Side-chain changes in a minibinder against a TetR/AcrR family regulator

The target, a TetR/AcrR family transcriptional regulator from Dielma fastidiosa: MKTKKEILKTARKLFNEYGYANTSMRDISNALNMTVGNLTYHFKKKHDIFFALMNEIELAEPQALAVSLLDFHKLIAELLEGMVKNRFFFSDFKLFATIEGSVSPLVKNEKFLRLAVKQLSNLQTEGFFNDFNESRMISTMRICLLAHLAWISDNPDSNDQKNFLFDHWQLLMPYFTEKGWQCYQQEIEPLLR

The starting binder, 63 residues long: GSLSEKLAKPFSALPAAAIYFLKYFAPRADDENSSSEDREDVEEFREMVREYKRQARELMERD

Predicted complex (target, then binder):
């Protein structure tokens, strides 16, 4: 248990720094000061480590629905930070889009989009938006999710993250109520400076 | 890289993206406003993630 966690932590750092393809099992064992044999006792192949890292994300609890603009800002910021923490999953997104011709299976899935827009519909119920019907929410979410995938693949830094968060809010501003605009100016805008 | 490595990378990004989006946007199981339809949609999406992971693993094993 503790040894598997140490392997995963080290492998994640190496995969992020050098790329998955450029990291060997020997690189990982050397960084841990252990033999390749000891490493392969825990994980037979490099891709077993890769999917174990993915499974750690999947086992984490889902987020609650946002009840304020600040909650939603933090939710998106945490999503972006999490993707950066494991950027090796996404490092060849541009090539990915070219080879398959589309990354659209996620963003064309209407059932997923319906689940995703619940964050926006709850904020409308809480009085932050108006005139934000479901069709507009779905379109906005589809564009944002595509943008997230492109954003992470370009190896973004902290300034890129603030700009991306700013752009998300620019898309939502037309739907602000008076309450929404006041909260944005007081609580969100200072975090984007 | 080989062509199979190039193909495997695109498929591996899909399940990771789906997992992150599920984590941050799907309703929690204990959400009092969660309908049976919502729970069915979450499970269907999880099955799609399992399929993406299976496809990615198959491509990675060819190397």

The site is mostly helical, with a hydrophobic core that includes target L79, M83, F90, L106 and F112, and charged residues such as K46, D92, K111 and R114 around it. The binder meets it with two helices joined by a loop. All structures and outcomes here are model predictions, and experiments might disagree. Every change is to the binder, and each mutant is made from and compared with the incumbent, the best design so far.

Problem: Binder F25, in the first helix, sits among target L75, I76, L79, A116, Q119 and M141. What does F25L do?

Solution: Predicted affinity falls sharply, and the starting design stays. The mutant cannot be placed reliably on the target, so its contacts are unknown. Leucine is hydrophobic too, but probably lacks the reach and breadth to fill this pocket.

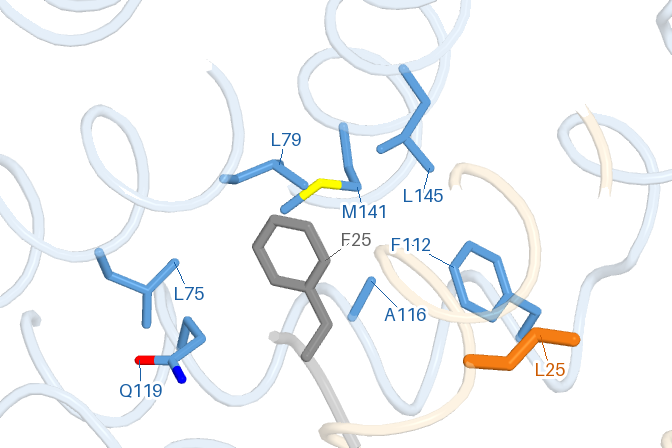
F25L laid onto the earlier design's pose near target L79, A116 and M141, with the old side chain gray, the new one orange and target residues blue. Only one of the repeated predictions is pictured each time, with dashes for its possible hydrogen bonds; some don't hold up in repeat predictions, and the text doesn't count them.

Problem: P10, early in the first helix, rests against target F96. How does P10S fare?

Solution: It is a better predicted binder and becomes the incumbent. Serine keeps F96 and adds target D92, while binder K9 gains target Y20, F50 and a hydrogen bond to the F88 backbone. Removing proline's rigid ring may let this stretch settle more closely.

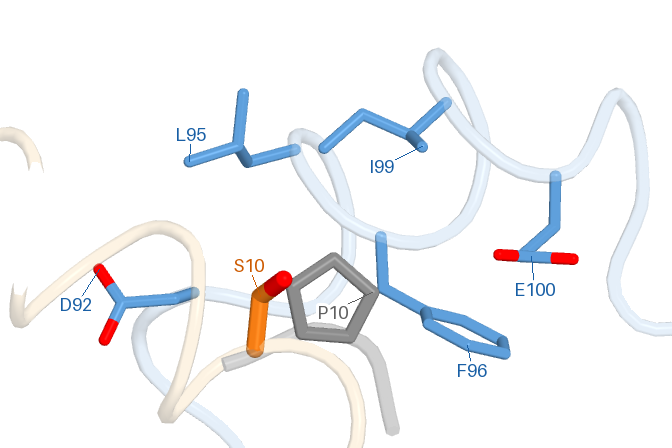
P10S beside target D92, L95 and F96.

Problem: In the first helix, F11 touches target F96, and A17 only grazes target F90, L106 and L149. What follows from F11L+A17F?

Solution: A predicted loss, so neither is kept. L11 retains F96, and F17 reaches target M83, L106, L145, H148 and L149, but binder F21 loses L79, L106 and L145. The new ring may displace its neighbor, though the smaller residue at 11 could also be responsible.

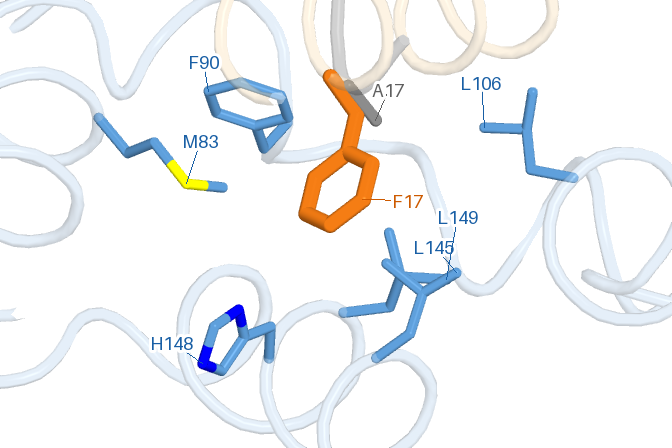
A17F among target M83, L106, L145, H148 and L149.

Problem: K6 contacts target A21 and D92, F25 fills its pocket, and F45 in the second helix lies on target L106 and F112. What is the effect of K6S+F25N+F45L?

Solution: The predicted effect is strongly negative, and the incumbent stands. S6 has no lasting contact, N25 keeps only A116, and L45 only F112. A short polar amide in a hydrophobic pocket is the likeliest cause, given F25L, but it is not isolated here.

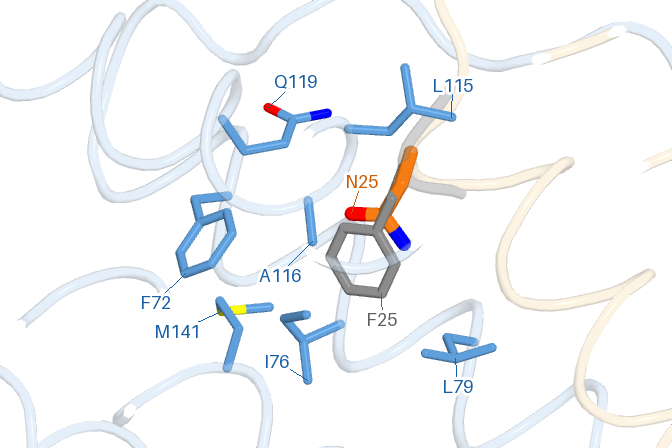
F25N near target I76, L79, A116 and M141.

Problem: Neither N33 in the loop nor Q55 in the second helix touches the target consistently. Does N33S+Q55A matter?

Solution: The mutant is inferior by the score and is dropped. Both positions remain off the target, while binder S10 loses target D92 and binder D38 loses its packing against target K118. The contacts offer no direct explanation.

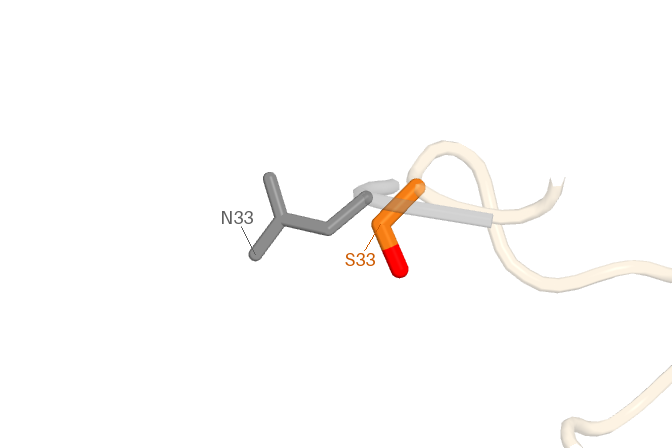
N33S, with no target residue close enough to be drawn.

Problem: Binder Y20, in the first helix, contacts target I57, L79, G82, M83 and F90 and hydrogen bonds to N86 and the G82 backbone. With F25 in its pocket nearby, how does Y20I+F25M compare?

Solution: Predicted affinity falls, and both changes are discarded. I20 keeps only M83 and F90, with no hydrogen bonds. M25 still spans the pocket, touching target F72, I76, L79, A116 and Q119. Losing tyrosine's ring and hydroxyl is a plausible cost, although methionine may contribute.

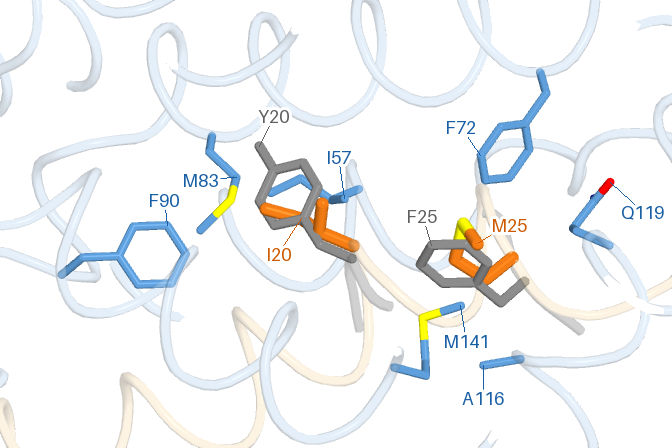
Y20I and F25M with target M83, F90, F72 and A116.

Problem: Near the binder's N-terminus, E5 forms a salt bridge with target K46 and touches target Y20 and A21, while K6 meets target A21 and D92. Loop residue R28 lies along target P62, Q63 and A64. What comes of E5D+K6S+R28K?

Solution: This is a poorer predicted binder, so the incumbent remains. D5 loses its contacts, S6 just brushes target L95, and K28 only skims the target loop. Each replacement is shorter, which suggests that reach matters even when charge is preserved.

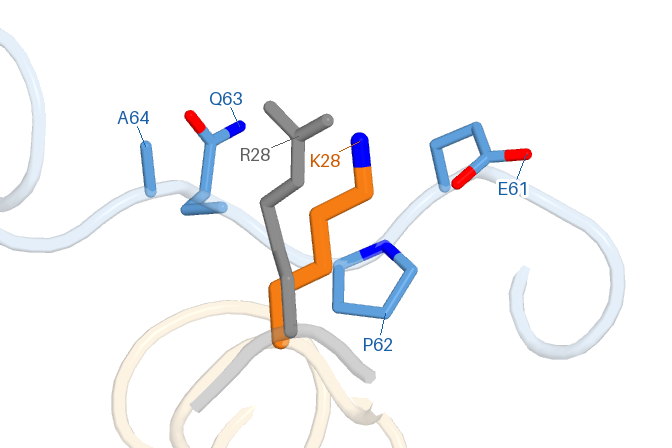
R28K beside target E61, P62, Q63 and A64.

Problem: Y24 in the first helix touches target Q63, L75, E78 and L79, and M60 in the second touches target Y20, H47, F50 and F51. What does Y24I+M60F bring?

Solution: A predicted gain, and both changes carry forward. I24 concentrates on L75 and L79, with a backbone hydrogen bond to target Q119, while F60 keeps methionine's partners. An aliphatic residue may suit the leucines and a ring the aromatic patch, but their shares cannot be separated.

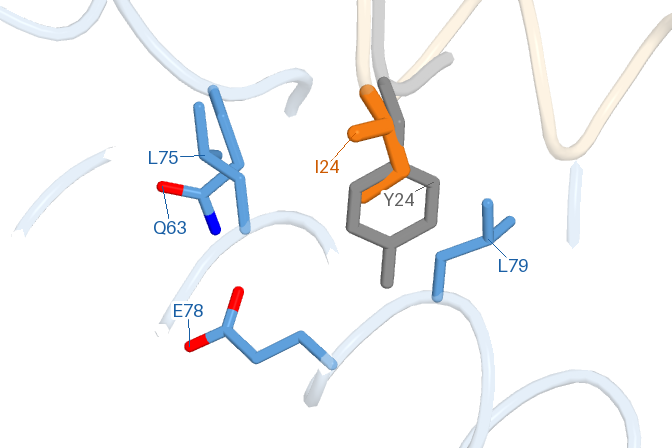
Y24I near target Q63, L75, E78 and L79.

Problem: K9 touches target Y20 and F50, hydrogen bonds to S91 and the F88 backbone, and pairs with D92. Further along the helix, P15 touches target M54, and A16 target F89 and F90. How does K9Y+P15I+A16W fare?

Solution: It is far inferior by the score and is rejected. Y9 hydrogen bonds to D92 but gives up the salt bridge and lysine's other hydrogen bonds. I15 keeps M54. W16 spreads onto target G82, M83 and N86, while binder Y20 loses M83 and its bond to G82. Lost charge and crowding by tryptophan are both plausible causes.

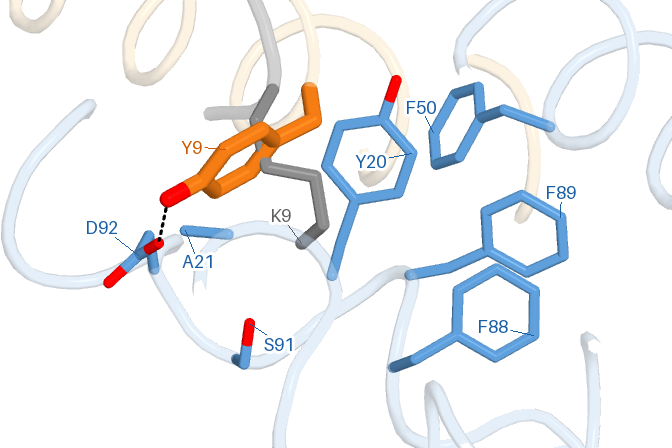
K9Y among target Y20, F50, F88, S91 and D92.

Problem: E5 pairs with target K46, and E44 in the second helix with target K111. What happens with E5D+E44S?

Solution: Predicted affinity drops, leaving the incumbent in place. D5 again has no stable contact, and S44 scarcely reaches K111. Both salt bridges disappear, suggesting that these lysines are best met by glutamate's length and charge.

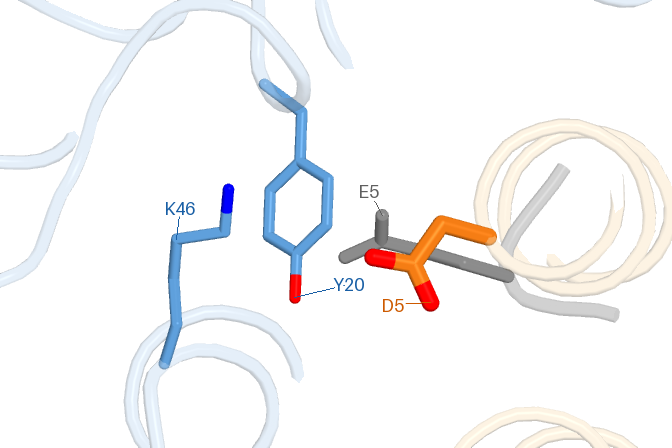
E5D near target Y20 and K46.

Problem: A17 grazes target F90, L106 and L149. In the second helix, F45 lies on target L106 and F112, and Y52 brushes target P105. What is the result of A17F+F45L+Y52W?

Solution: The mutant is superior by the score and takes over as incumbent. F17 contacts target M83, L106, L145, H148 and L149. L45 lies against K111, F112 and L115, and W52 covers P105, L106 and F112. Binder F21 leaves L79 and L106 and gains L115. Since A17F and F45L each appeared in an earlier loss, they may depend on this joint repacking, or W52 may supply the gain.

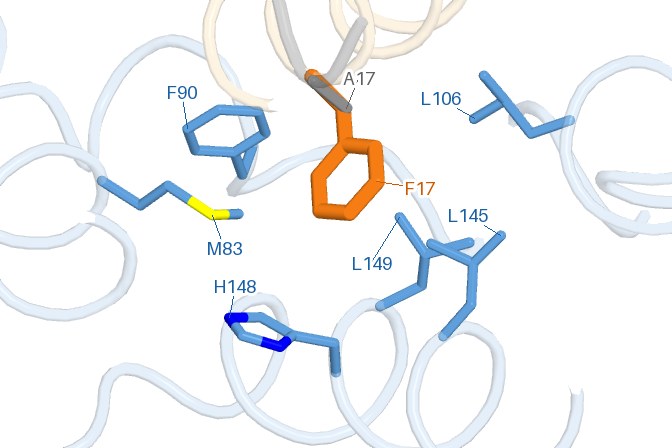
A17F with target M83, F90, L106, L145, H148 and L149.

Problem: L22 in the first helix touches target F112. In the second, D41 forms salt bridges with target K111 and R114, and V42 grazes target L115. What does L22Y+D41A+V42L do?

Solution: The predicted effect is negative, and none is kept. Y22 adds target L106, but binder A18 and F21 lose F112. A41 touches K111 and L115 without salt bridges, and L42 remains marginal. Removing the acid or crowding F112 could explain the loss.

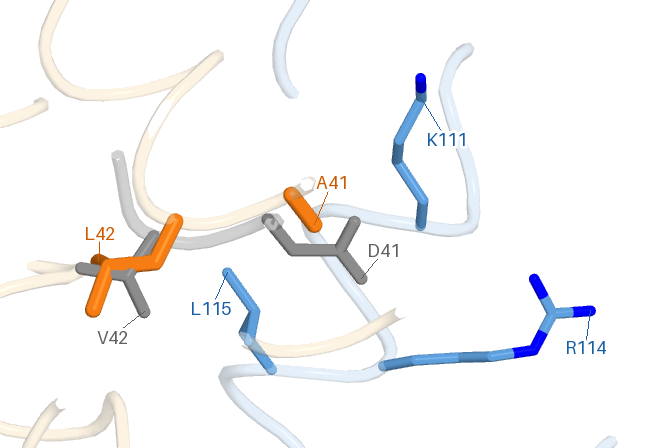
D41A and V42L beside target K111, R114 and L115.

Problem: Loop residue N33 now lightly touches target K118. What does N33S do alone?

Solution: Predicted affinity is essentially unchanged, and the incumbent stays. S33 only skims target L65 and K118. This hints that Q55A mattered in the earlier pair, although the surrounding design has since changed.

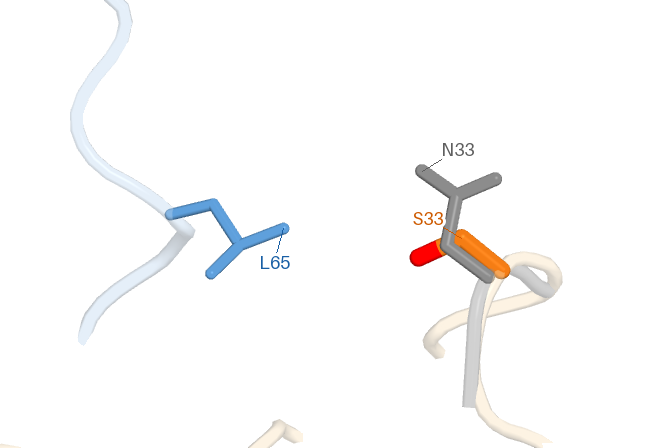
N33S near target L65.

Problem: V49, in the second helix, makes faint contact with target F112. How does V49I compare?

Solution: The two are about level by the score, so valine remains. I49 brushes target E58, and binder W52 loses F112. The added methylene seems to find nothing useful to fill.

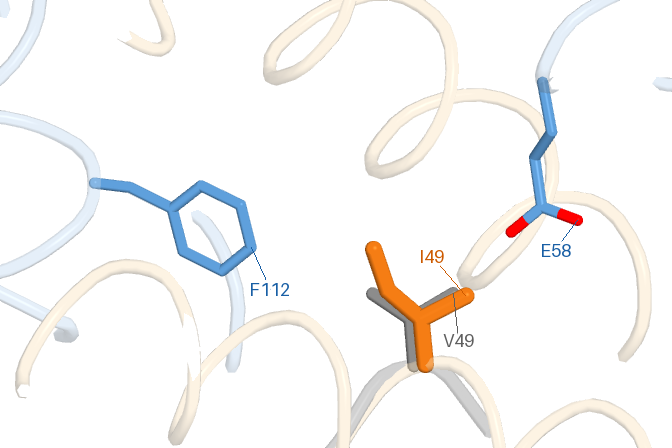
V49I with target E58 and F112.

Problem: L14, in the first helix, rests against target L106. What is the effect of L14S?

Solution: A large predicted loss, and leucine is retained. S14 holds no lasting contact, and binder A13 loses target F93. This single change shows that position 14 matters, probably because small, polar serine leaves hydrophobic surface uncovered.

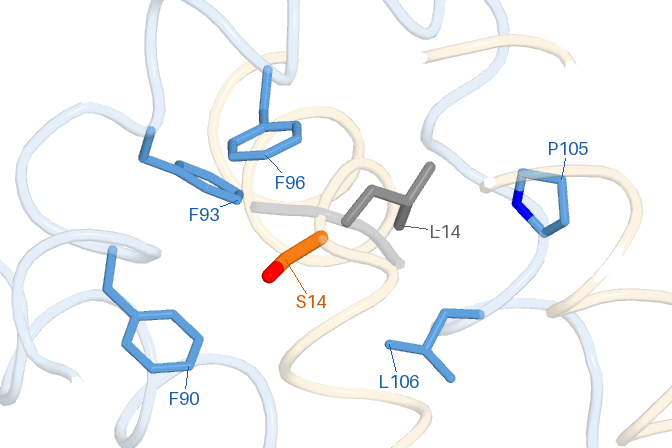
L14S near target F93, F96, P105 and L106.

Problem: F17 sits among target M83, L106, L145, H148 and L149. L22 touches target F112, and M48 in the second helix grazes target N109 and F112. What comes of F17M+L22I+M48L?

Solution: The predicted effect is about neutral, and the incumbent holds. M17 keeps the ring's partners and adds target F90, while I22 and L48 both contact F112. Hydrophobic bulk may matter more than exact shape here, unless opposing effects cancel.

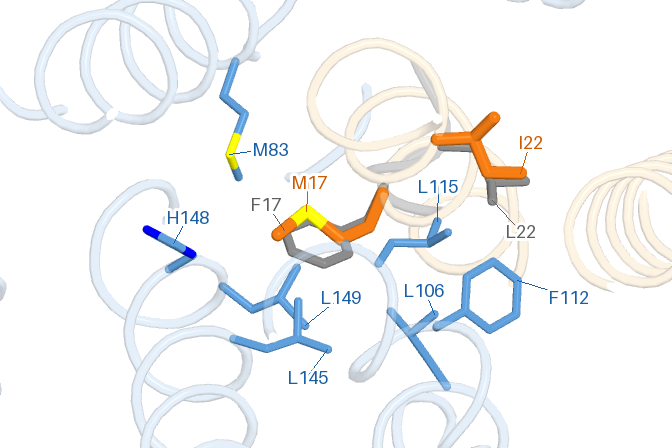
F17M and L22I with target M83, L106, F112 and L149.

Problem: L14 contacts target L106, and V42 skims target L115. How does L14S+V42L fare?

Solution: It is a much poorer predicted binder and is set aside. S14 only brushes target F96 and L106, L42 makes no steady contact, and binder K9 loses its hydrogen bonds to target F88 and S91. L14S alone was similarly costly, so it probably accounts for the loss.

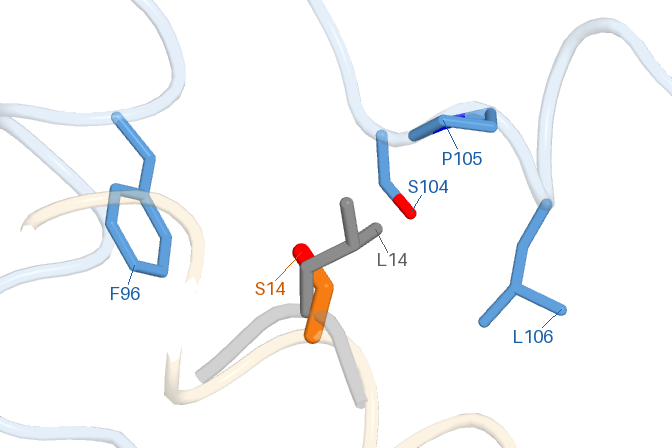
L14S beside target F96, S104, P105 and L106.

The best design overall carries P10S+A17F+Y24I+F45L+Y52W+M60F. It is a far better predicted binder than the start, with a confidently modelled interface.

Its sequence: GSLSEKLAKSFSALPAFAIYFLKIFAPRADDENSSSEDREDVEELREMVREWKRQARELFERD

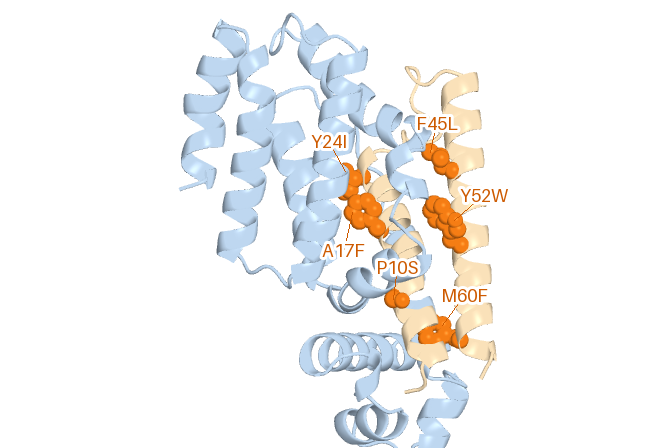
The final complex, with the target pale blue, the binder pale orange and side chains that differ from the start as orange spheres.

The predictions favor a hydrophobic core built on the binder's first helix. Single changes give the clearest evidence, supporting phenylalanine at 25 by target I76 and A116, leucine at 14 against target L106, and serine over proline at 10. Combined changes suggest tyrosine at 20 for packing and hydrogen bonds, phenylalanine or methionine at 17, and isoleucine at 24. On the second helix, the favored set is L45 and W52 around target F112, with F60 on the aromatic patch at target F50 and F51.

Around that core, the predictions favor complementary charges with enough reach: binder E5 for target K46, K9 for target D92, and D41 and E44 for target K111, with D41 also meeting R114. Positions 33 and 49 tolerate the conservative changes tried. The things to avoid are smaller or polar residues at 14 and 25, shortened or neutralized salt-bridge partners, and probably bulk at 16, where extra contacts come at a neighbor's expense.